Tuning a minibinder against a DUF86 protein

A tyrosine sits in a short loop of the target, a DUF86 domain-containing protein from Methylobacterium. That loop and the helices on either side, which mix hydrophobic and charged side chains, formed the site for an 84-residue minibinder. Every structure and binding outcome described here is a computed prediction, with no experimental measurement behind it.

Target sequence: MAASRNPLLRLEHIRDEIRALSAATVGVAQADFLESYVLRRTTEHAVLIISEAVRALPIELTSRSPGPPWEDIRGIGNILRHDYYAVDPRVLWNILTTHLPALAPVIDRMIGEIEDQG

Starting binder sequence: GREEYRRRFEEIHRNGRSAFIQLRFLLTDPQIVAELTPEELAFLRSVVEKYSGLGEDDEVEADAALLDRMADIFYRVDQRIAAQ

A model of the two together, with the target as the first chain:
Amino acid sequence: MAASRNPLLRLEHIRDEIRALSAATVGVAQADFLESYVLRRTTEHAVLIISEAVRALPIELTSRSPGPPWEDIRGIGNILRHDYYAVDPRVLWNILTTHLPALAPVIDRMIGEIEDQG
Amino acid sequence: GREEYRRRFEEIHRNGRSAFIQLRFLLTDPQIVAELTPEELAFLRSVVEKYSGLGEDDEVEADAALLDRMADIFYRVDQRIAAQ
């Protein structure tokens, strides 16, 4: 019941954040990412935003959309809130280049499903 | 060097819950997986399993011997990837 307050808004936040981060990192090579303080901190903040929005989604909604590692997405945000120095930059790179691109179409589909119900 | 890498690695992965979350992500990386022997992959998966039942509020330090082994593995993997 706690997540009945506008899951569409949360999904839109996730979608927009993925798009913004993708635009900010277009064409970035892994070596440049690992050496860039700005890109690492930008990615950390975006992942935290995405993780918090995922935590706010109803659990039954994410359960109906298997594939994304929902629990790990929620968990990485907890690490970032409590100890940002303890997140491996290679993990951030993997999230940026593999997991967020894979998550994006799932989010788009979830948005469409909710909009079709209205 | 190796000693500084090992100290940093142990600092990052000292919390068992954090270690298994991050290790699950790393084991989805084909560059990393390609550099692991079957024995190393099995070991890392066993570490993930050992800590997979921890809740958000569980404060369990990872086993020091496991951290040492993990650090040795990832140091070698990092050196291999950097040489490419």

In the starting model, the binder's second helix supplied most of the contacts, lying across the target's Ile76, Ile79, Val91 and Ile95. Its first helix reached the loop that runs from the target's Tyr85 to Asp88. Each mutant was compared with the parent sequence, meaning the best design up to that point.

When S18F was applied to the binder, predicted binding went down. Ser18, in the second helix, had rested against the target's Ile79, and the mutant could not be placed on the target with confidence. A phenyl ring might seem a natural partner for isoleucine, but it probably needed more room than this spot offered.

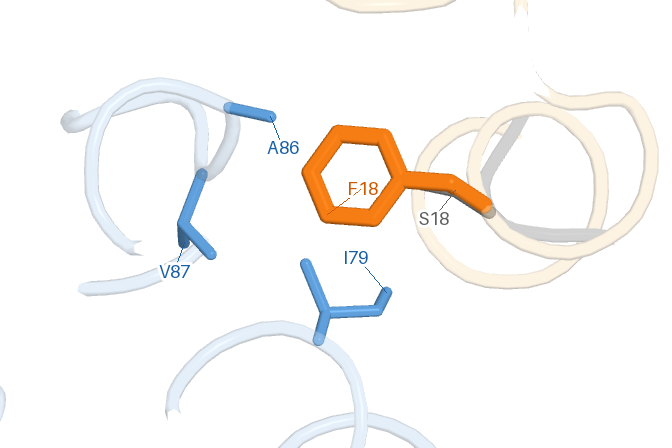
S18F laid onto the parent's pose near the target's Ile79, Ala86 and Val87, with the old side chain gray, the new one orange and target residues blue. In every panel, a dashed line is a polar contact in that particular model; only those that persist from model to model count as bonds in the text.

The binder was next altered by T28S, and its modelled grip stayed about as it was. Thr28 had both packed against and hydrogen-bonded to the target's His99. Serine kept the hydroxyl and the bond but lost the packing, which suggested that threonine's methyl group added little. The parent sequence was retained.

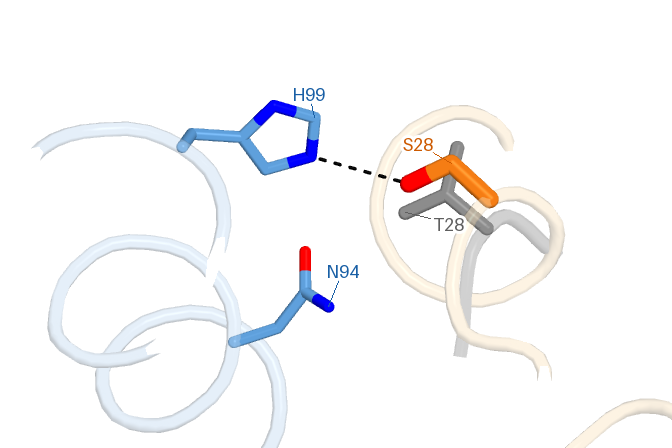
T28S beside the target's Asn94 and His99.

After F25E and D78E together, the predicted affinity was far lower. The binder's Phe25 had been nestled among the target's Asp72, Ile76, Val91, Ile95 and His99, while Asp78, in the fifth helix, had formed a salt bridge with the target's Arg90. No reliable pose emerged for the mutant. The two effects could not be separated, but F25E was the likelier culprit, since it brought a negative charge into a largely hydrophobic pocket beside an aspartate.

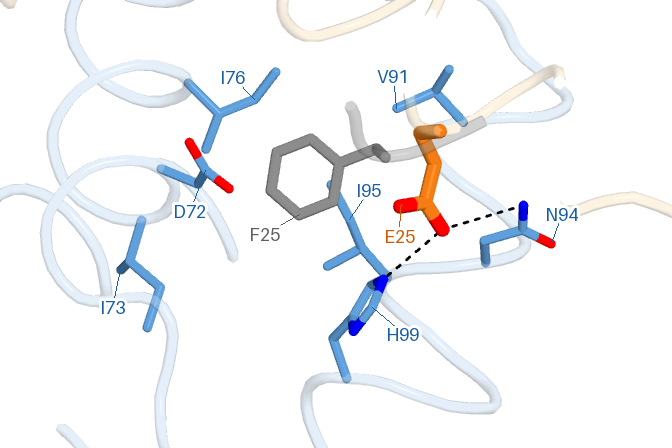
F25E among the target's Asp72, Ile73, Ile76, Val91, Asn94, Ile95 and His99.

With E56N applied, computed binding stayed essentially flat. Glu56, in a binder loop, had made salt bridges to the target's Arg55 and Arg81 and leaned on Asn78. The neutral asparagine only grazed the target's Glu71, Arg74, Gly75 and Asn78. Exposed salt bridges compete with water and often contribute less than they appear to, which may explain the tolerance. The parent kept Glu56.

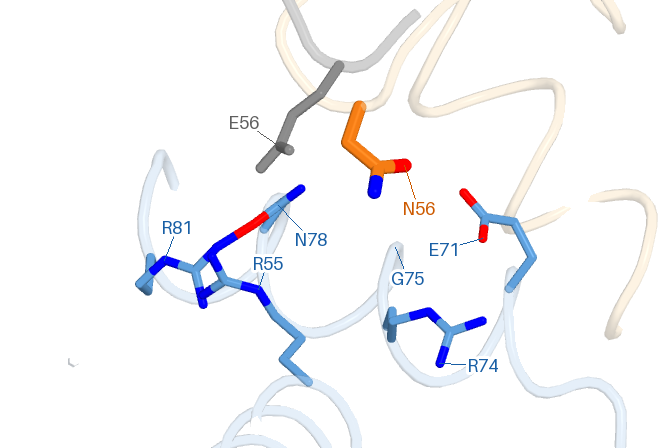
E56N with the target's Arg55, Glu71, Arg74, Gly75, Asn78 and Arg81.

The mutation R8G left the predicted hold on the target much as it was. Arg8, in the binder's first helix, had donated a hydrogen bond to the backbone of the target's Tyr85, whereas glycine made no lasting contact. That bond appeared dispensable, although removing it brought no benefit and the mutation was set aside.

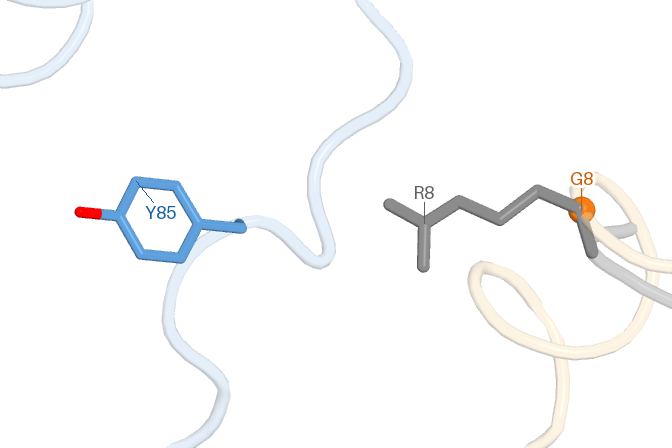
R8G near the target's Tyr85.

After F25W, the expected affinity was about the same. Tryptophan preserved all of Phe25's packing partners and also reached the target's Pro69 and Ile73. It hydrogen-bonded to the backbone of the target's Asp72, and its own backbone bonded to Asn94. The pocket seemed able to take a larger aromatic ring, but more contacts did not mean a better design, and Phe25 stayed.

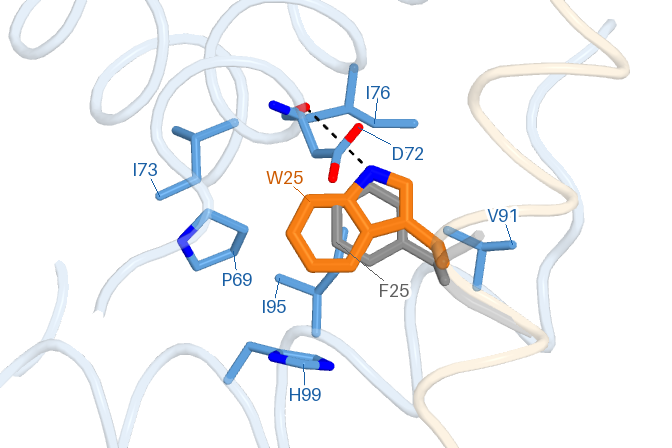
F25W surrounded by the target's Pro69, Asp72, Ile73, Ile76, Val91, Ile95 and His99.

When H13Y was introduced, predicted binding rose sharply. His13, in the first helix, had made no consistent contact with the target. Tyrosine packed against the target's Asp88 and hydrogen-bonded to it, and the binder's Gln22 gained packing on Ile79. Tyrosine reaches farther than histidine, and its hydroxyl is a good donor to a carboxylate, so it plausibly bridged a gap and helped seat the neighboring helix. This mutant became the parent sequence.

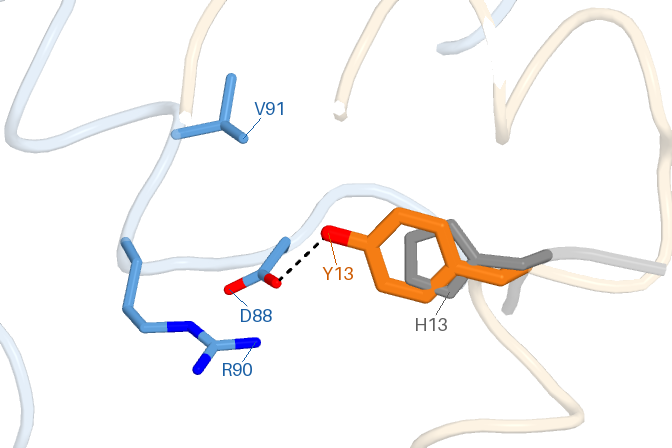
H13Y with the target's Asp88, Arg90 and Val91.

The new parent was altered by Y13D and F74K, and its modelled grip was greatly loosened. Aspartate at position 13 lost the hold that tyrosine had on the target's Asp88. In the fifth helix, Phe74 had lain against the target's Arg90, whereas lysine packed on Asp88 and formed a salt bridge with it. Elsewhere, the binder's Tyr5 lost a hydrogen bond to Arg90, Ile12 came away from Asp88, and Gln22 from Ile79. The new salt bridge apparently could not make up for these losses, though neither mutation could be blamed alone.

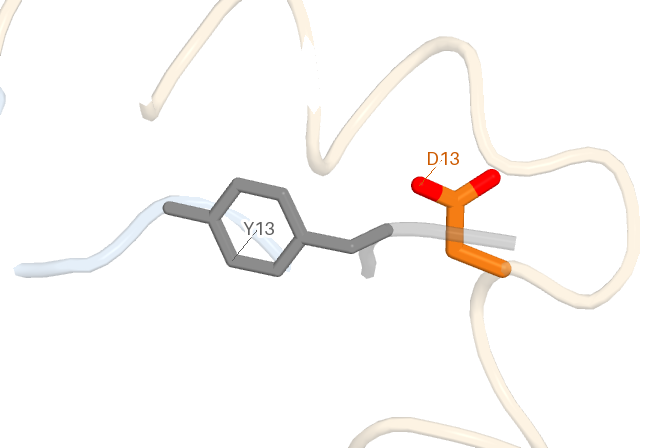
Y13D, with the parent binder laid onto the mutant's pose and no target residue near enough to draw.

After Q22M, the computed affinity was much lower. Gln22, in the second helix, had packed among the target's Ile76, Ile79, Val87 and Val91 while hydrogen-bonding to the backbone of Ala86 and Asp88. The mutant adopted a different pose, with methionine against the target's His45, Ala46 and Ile49. Methionine is similar in size but lacks the amide, so those backbone bonds had probably fixed the binder's position. Hydrophobic surroundings did not necessarily call for a hydrophobic residue.

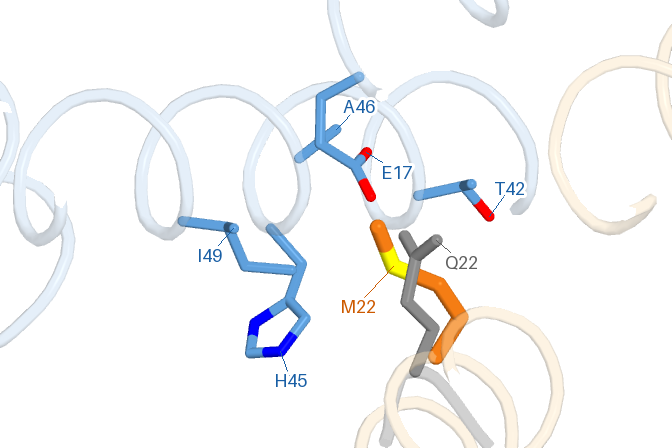
Q22M, with the parent binder laid onto the mutant's pose, near the target's Glu17, Thr42, His45, Ala46 and Ile49.

When R17Y and A62M were applied together, predicted binding went up. Arg17, in the second helix, had lain against the target's Asn78, and tyrosine settled on Gly75 instead. A glycine leaves a flat, open spot on a helix that an aromatic ring can cover. Position 62, in a binder loop, had no stable contact as either alanine or methionine. The contacts thus pointed toward Tyr17, but neither mutation was tested alone. Both were carried into the parent sequence.

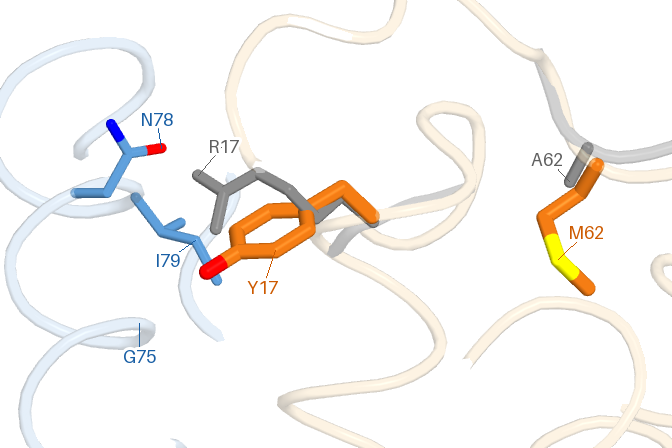
The R17Y and A62M mutant, with the target's Gly75, Asn78 and Ile79.

The binder was then altered by P38E, which kept its computed grip roughly as it was. Neither proline nor glutamate at this position in the fourth helix engaged the target. The binder's Arg24 picked up packing on the target's Asp72, with no evident benefit, and the mutation was not kept.

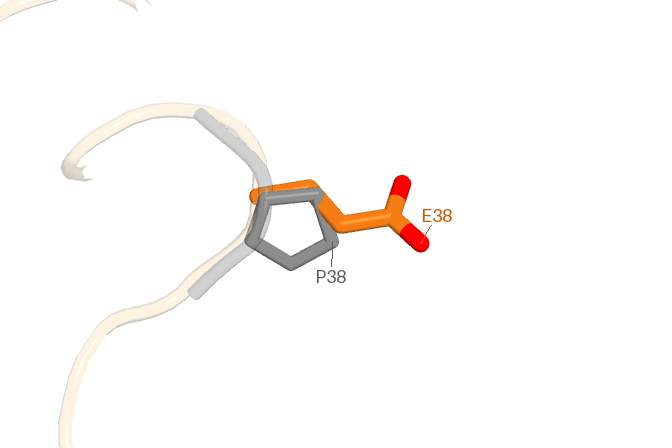
P38E, with no target residue close enough to be shown.

After F9T and S18G, the predicted affinity was more or less unchanged. Phe9, in the first helix, had only brushed the target's Arg90, and threonine made no regular contact. Glycine at position 18 reduced serine's packing on the target's Ile79 to a light touch, while the binder's Ile21 gained contact with Ile76, and Arg24 with Asp72. Position 18 seemed to accept shrinking more readily than enlargement. The parent remained in place.

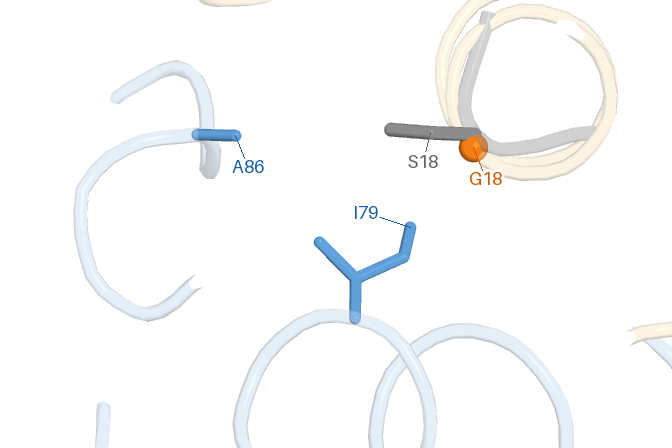
S18G next to the target's Ile79 and Ala86.

With E56D and F74W applied, expected binding fell. The shorter aspartate kept the packing and hydrogen bond that Glu56 made with the target's Asn78 in this parent, but lost the salt bridge to Arg55. Tryptophan lay against the target's Arg90, as Phe74 had. The binder's Ile21 and Arg24 again gained packing on Ile76 and Asp72, while Gln22 lost Ile79. Since E56N had earlier shed its salt bridges without clear cost, the bulkier ring may have been responsible, but the contacts did not settle the question.

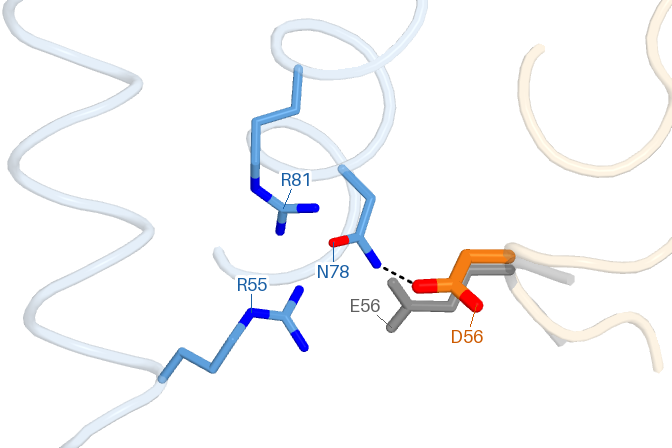
E56D with the target's Arg55, Asn78 and Arg81.

The pair Y13E and S18N loosened the binder's predicted grip. Glutamate replaced tyrosine's hydrogen bond and packing with a negative charge close to the target's Asp88. Asparagine at position 18 still packed on the target's Ile79 and added a hydrogen bond to Asp83, and the binder's Arg24 gained packing on Asp72. Repulsion and the loss of Tyr13 offered the simplest explanation, in line with the mutant containing Y13D, although the larger residue at position 18 may have contributed.

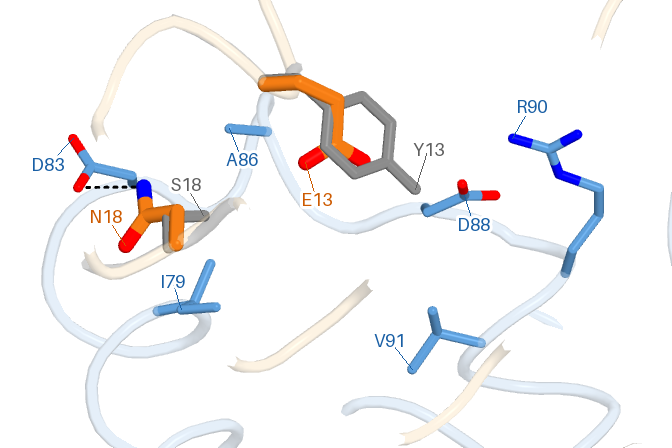
Y13E and S18N with the target's Ile79, Asp83, Ala86, Asp88, Arg90 and Val91.

After F25Y, the modelled affinity was lower. Tyrosine retained packing on the target's Asp72, Val91, Ile95 and His99 and hydrogen-bonded to the backbone of Asp72, but it lost Ile76 and the pose shifted. Size alone was an unlikely cause, since tryptophan had been tolerated in an earlier parent, where it bonded to the same backbone and kept Ile76. Accommodating a hydroxyl at the ring's tip may have pulled the side chain from its hydrophobic seat.

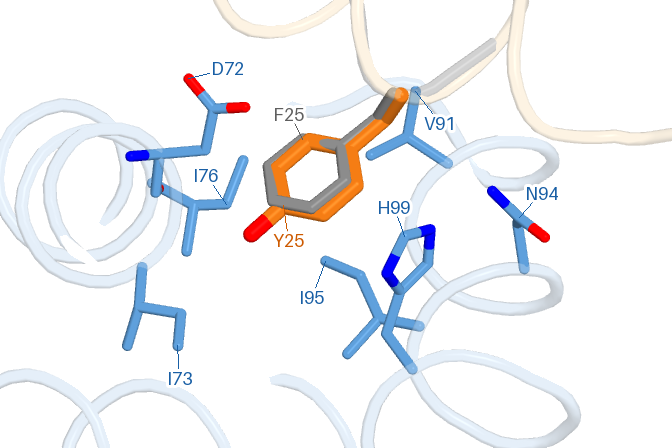
F25Y among the target's Asp72, Ile73, Ile76, Val91, Asn94, Ile95 and His99.

When E11D was applied, predicted binding stayed about level. Glu11, in the first helix, had packed on the target's Tyr85, while the shorter aspartate merely skimmed Ala86. The binder's Arg8 also lost its bond to the Tyr85 backbone. As with R8G, contacts at this edge seemed to matter little, and the parent was kept.

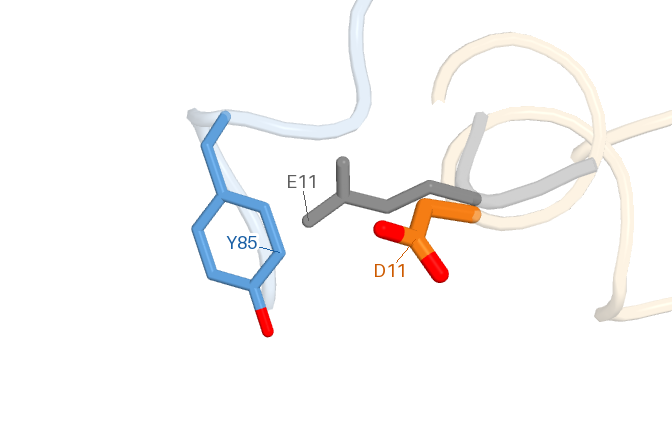
E11D beside the target's Tyr85.

The best design overall carried H13Y, R17Y and A62M. It was predicted to bind far better than the starting binder, and its interface was modelled with confidence.

Final binder sequence: GREEYRRRFEEIYRNGYSAFIQLRFLLTDPQIVAELTPEELAFLRSVVEKYSGLGEDDEVEMDAALLDRMADIFYRVDQRIAAQ

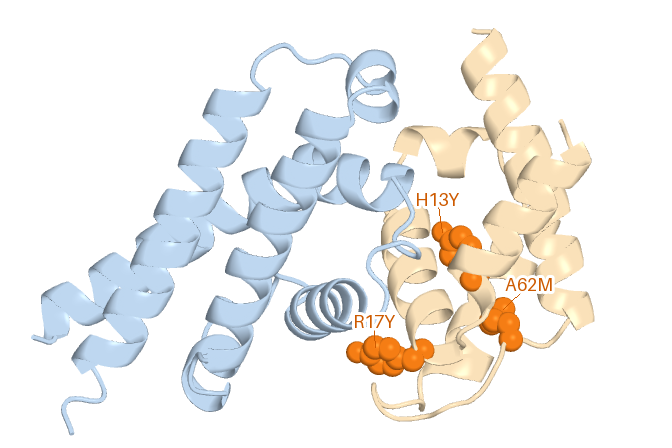
The final complex, with the target pale blue, the binder pale orange and the side chains that differ from the start shown as orange spheres.

Taken together, the predictions favored a binder built around Tyr13, Gln22 and Phe25. Position 13 was best served by a ring with a hydrogen-bond donor reaching the target's Asp88. Position 22 called for an amide that could bond to the backbone of the target's Ala86 and Asp88, and position 25 for phenylalanine or tryptophan in the pocket lined by the target's Ile76, Val91 and Ile95. Around that core, the models favored a small residue at position 18, phenylalanine at 74 against the target's Arg90, and tyrosine at 17 over the target's Gly75, with Met62 as its untested companion. Binder positions 8, 11, 28 and 38 tolerated the changes tried, as did 56 when changed alone. The predictions argued against a bulky ring at 18, methionine at 22 and tyrosine at 25 and, on the evidence of double mutants, against acidic side chains at 13 or 25.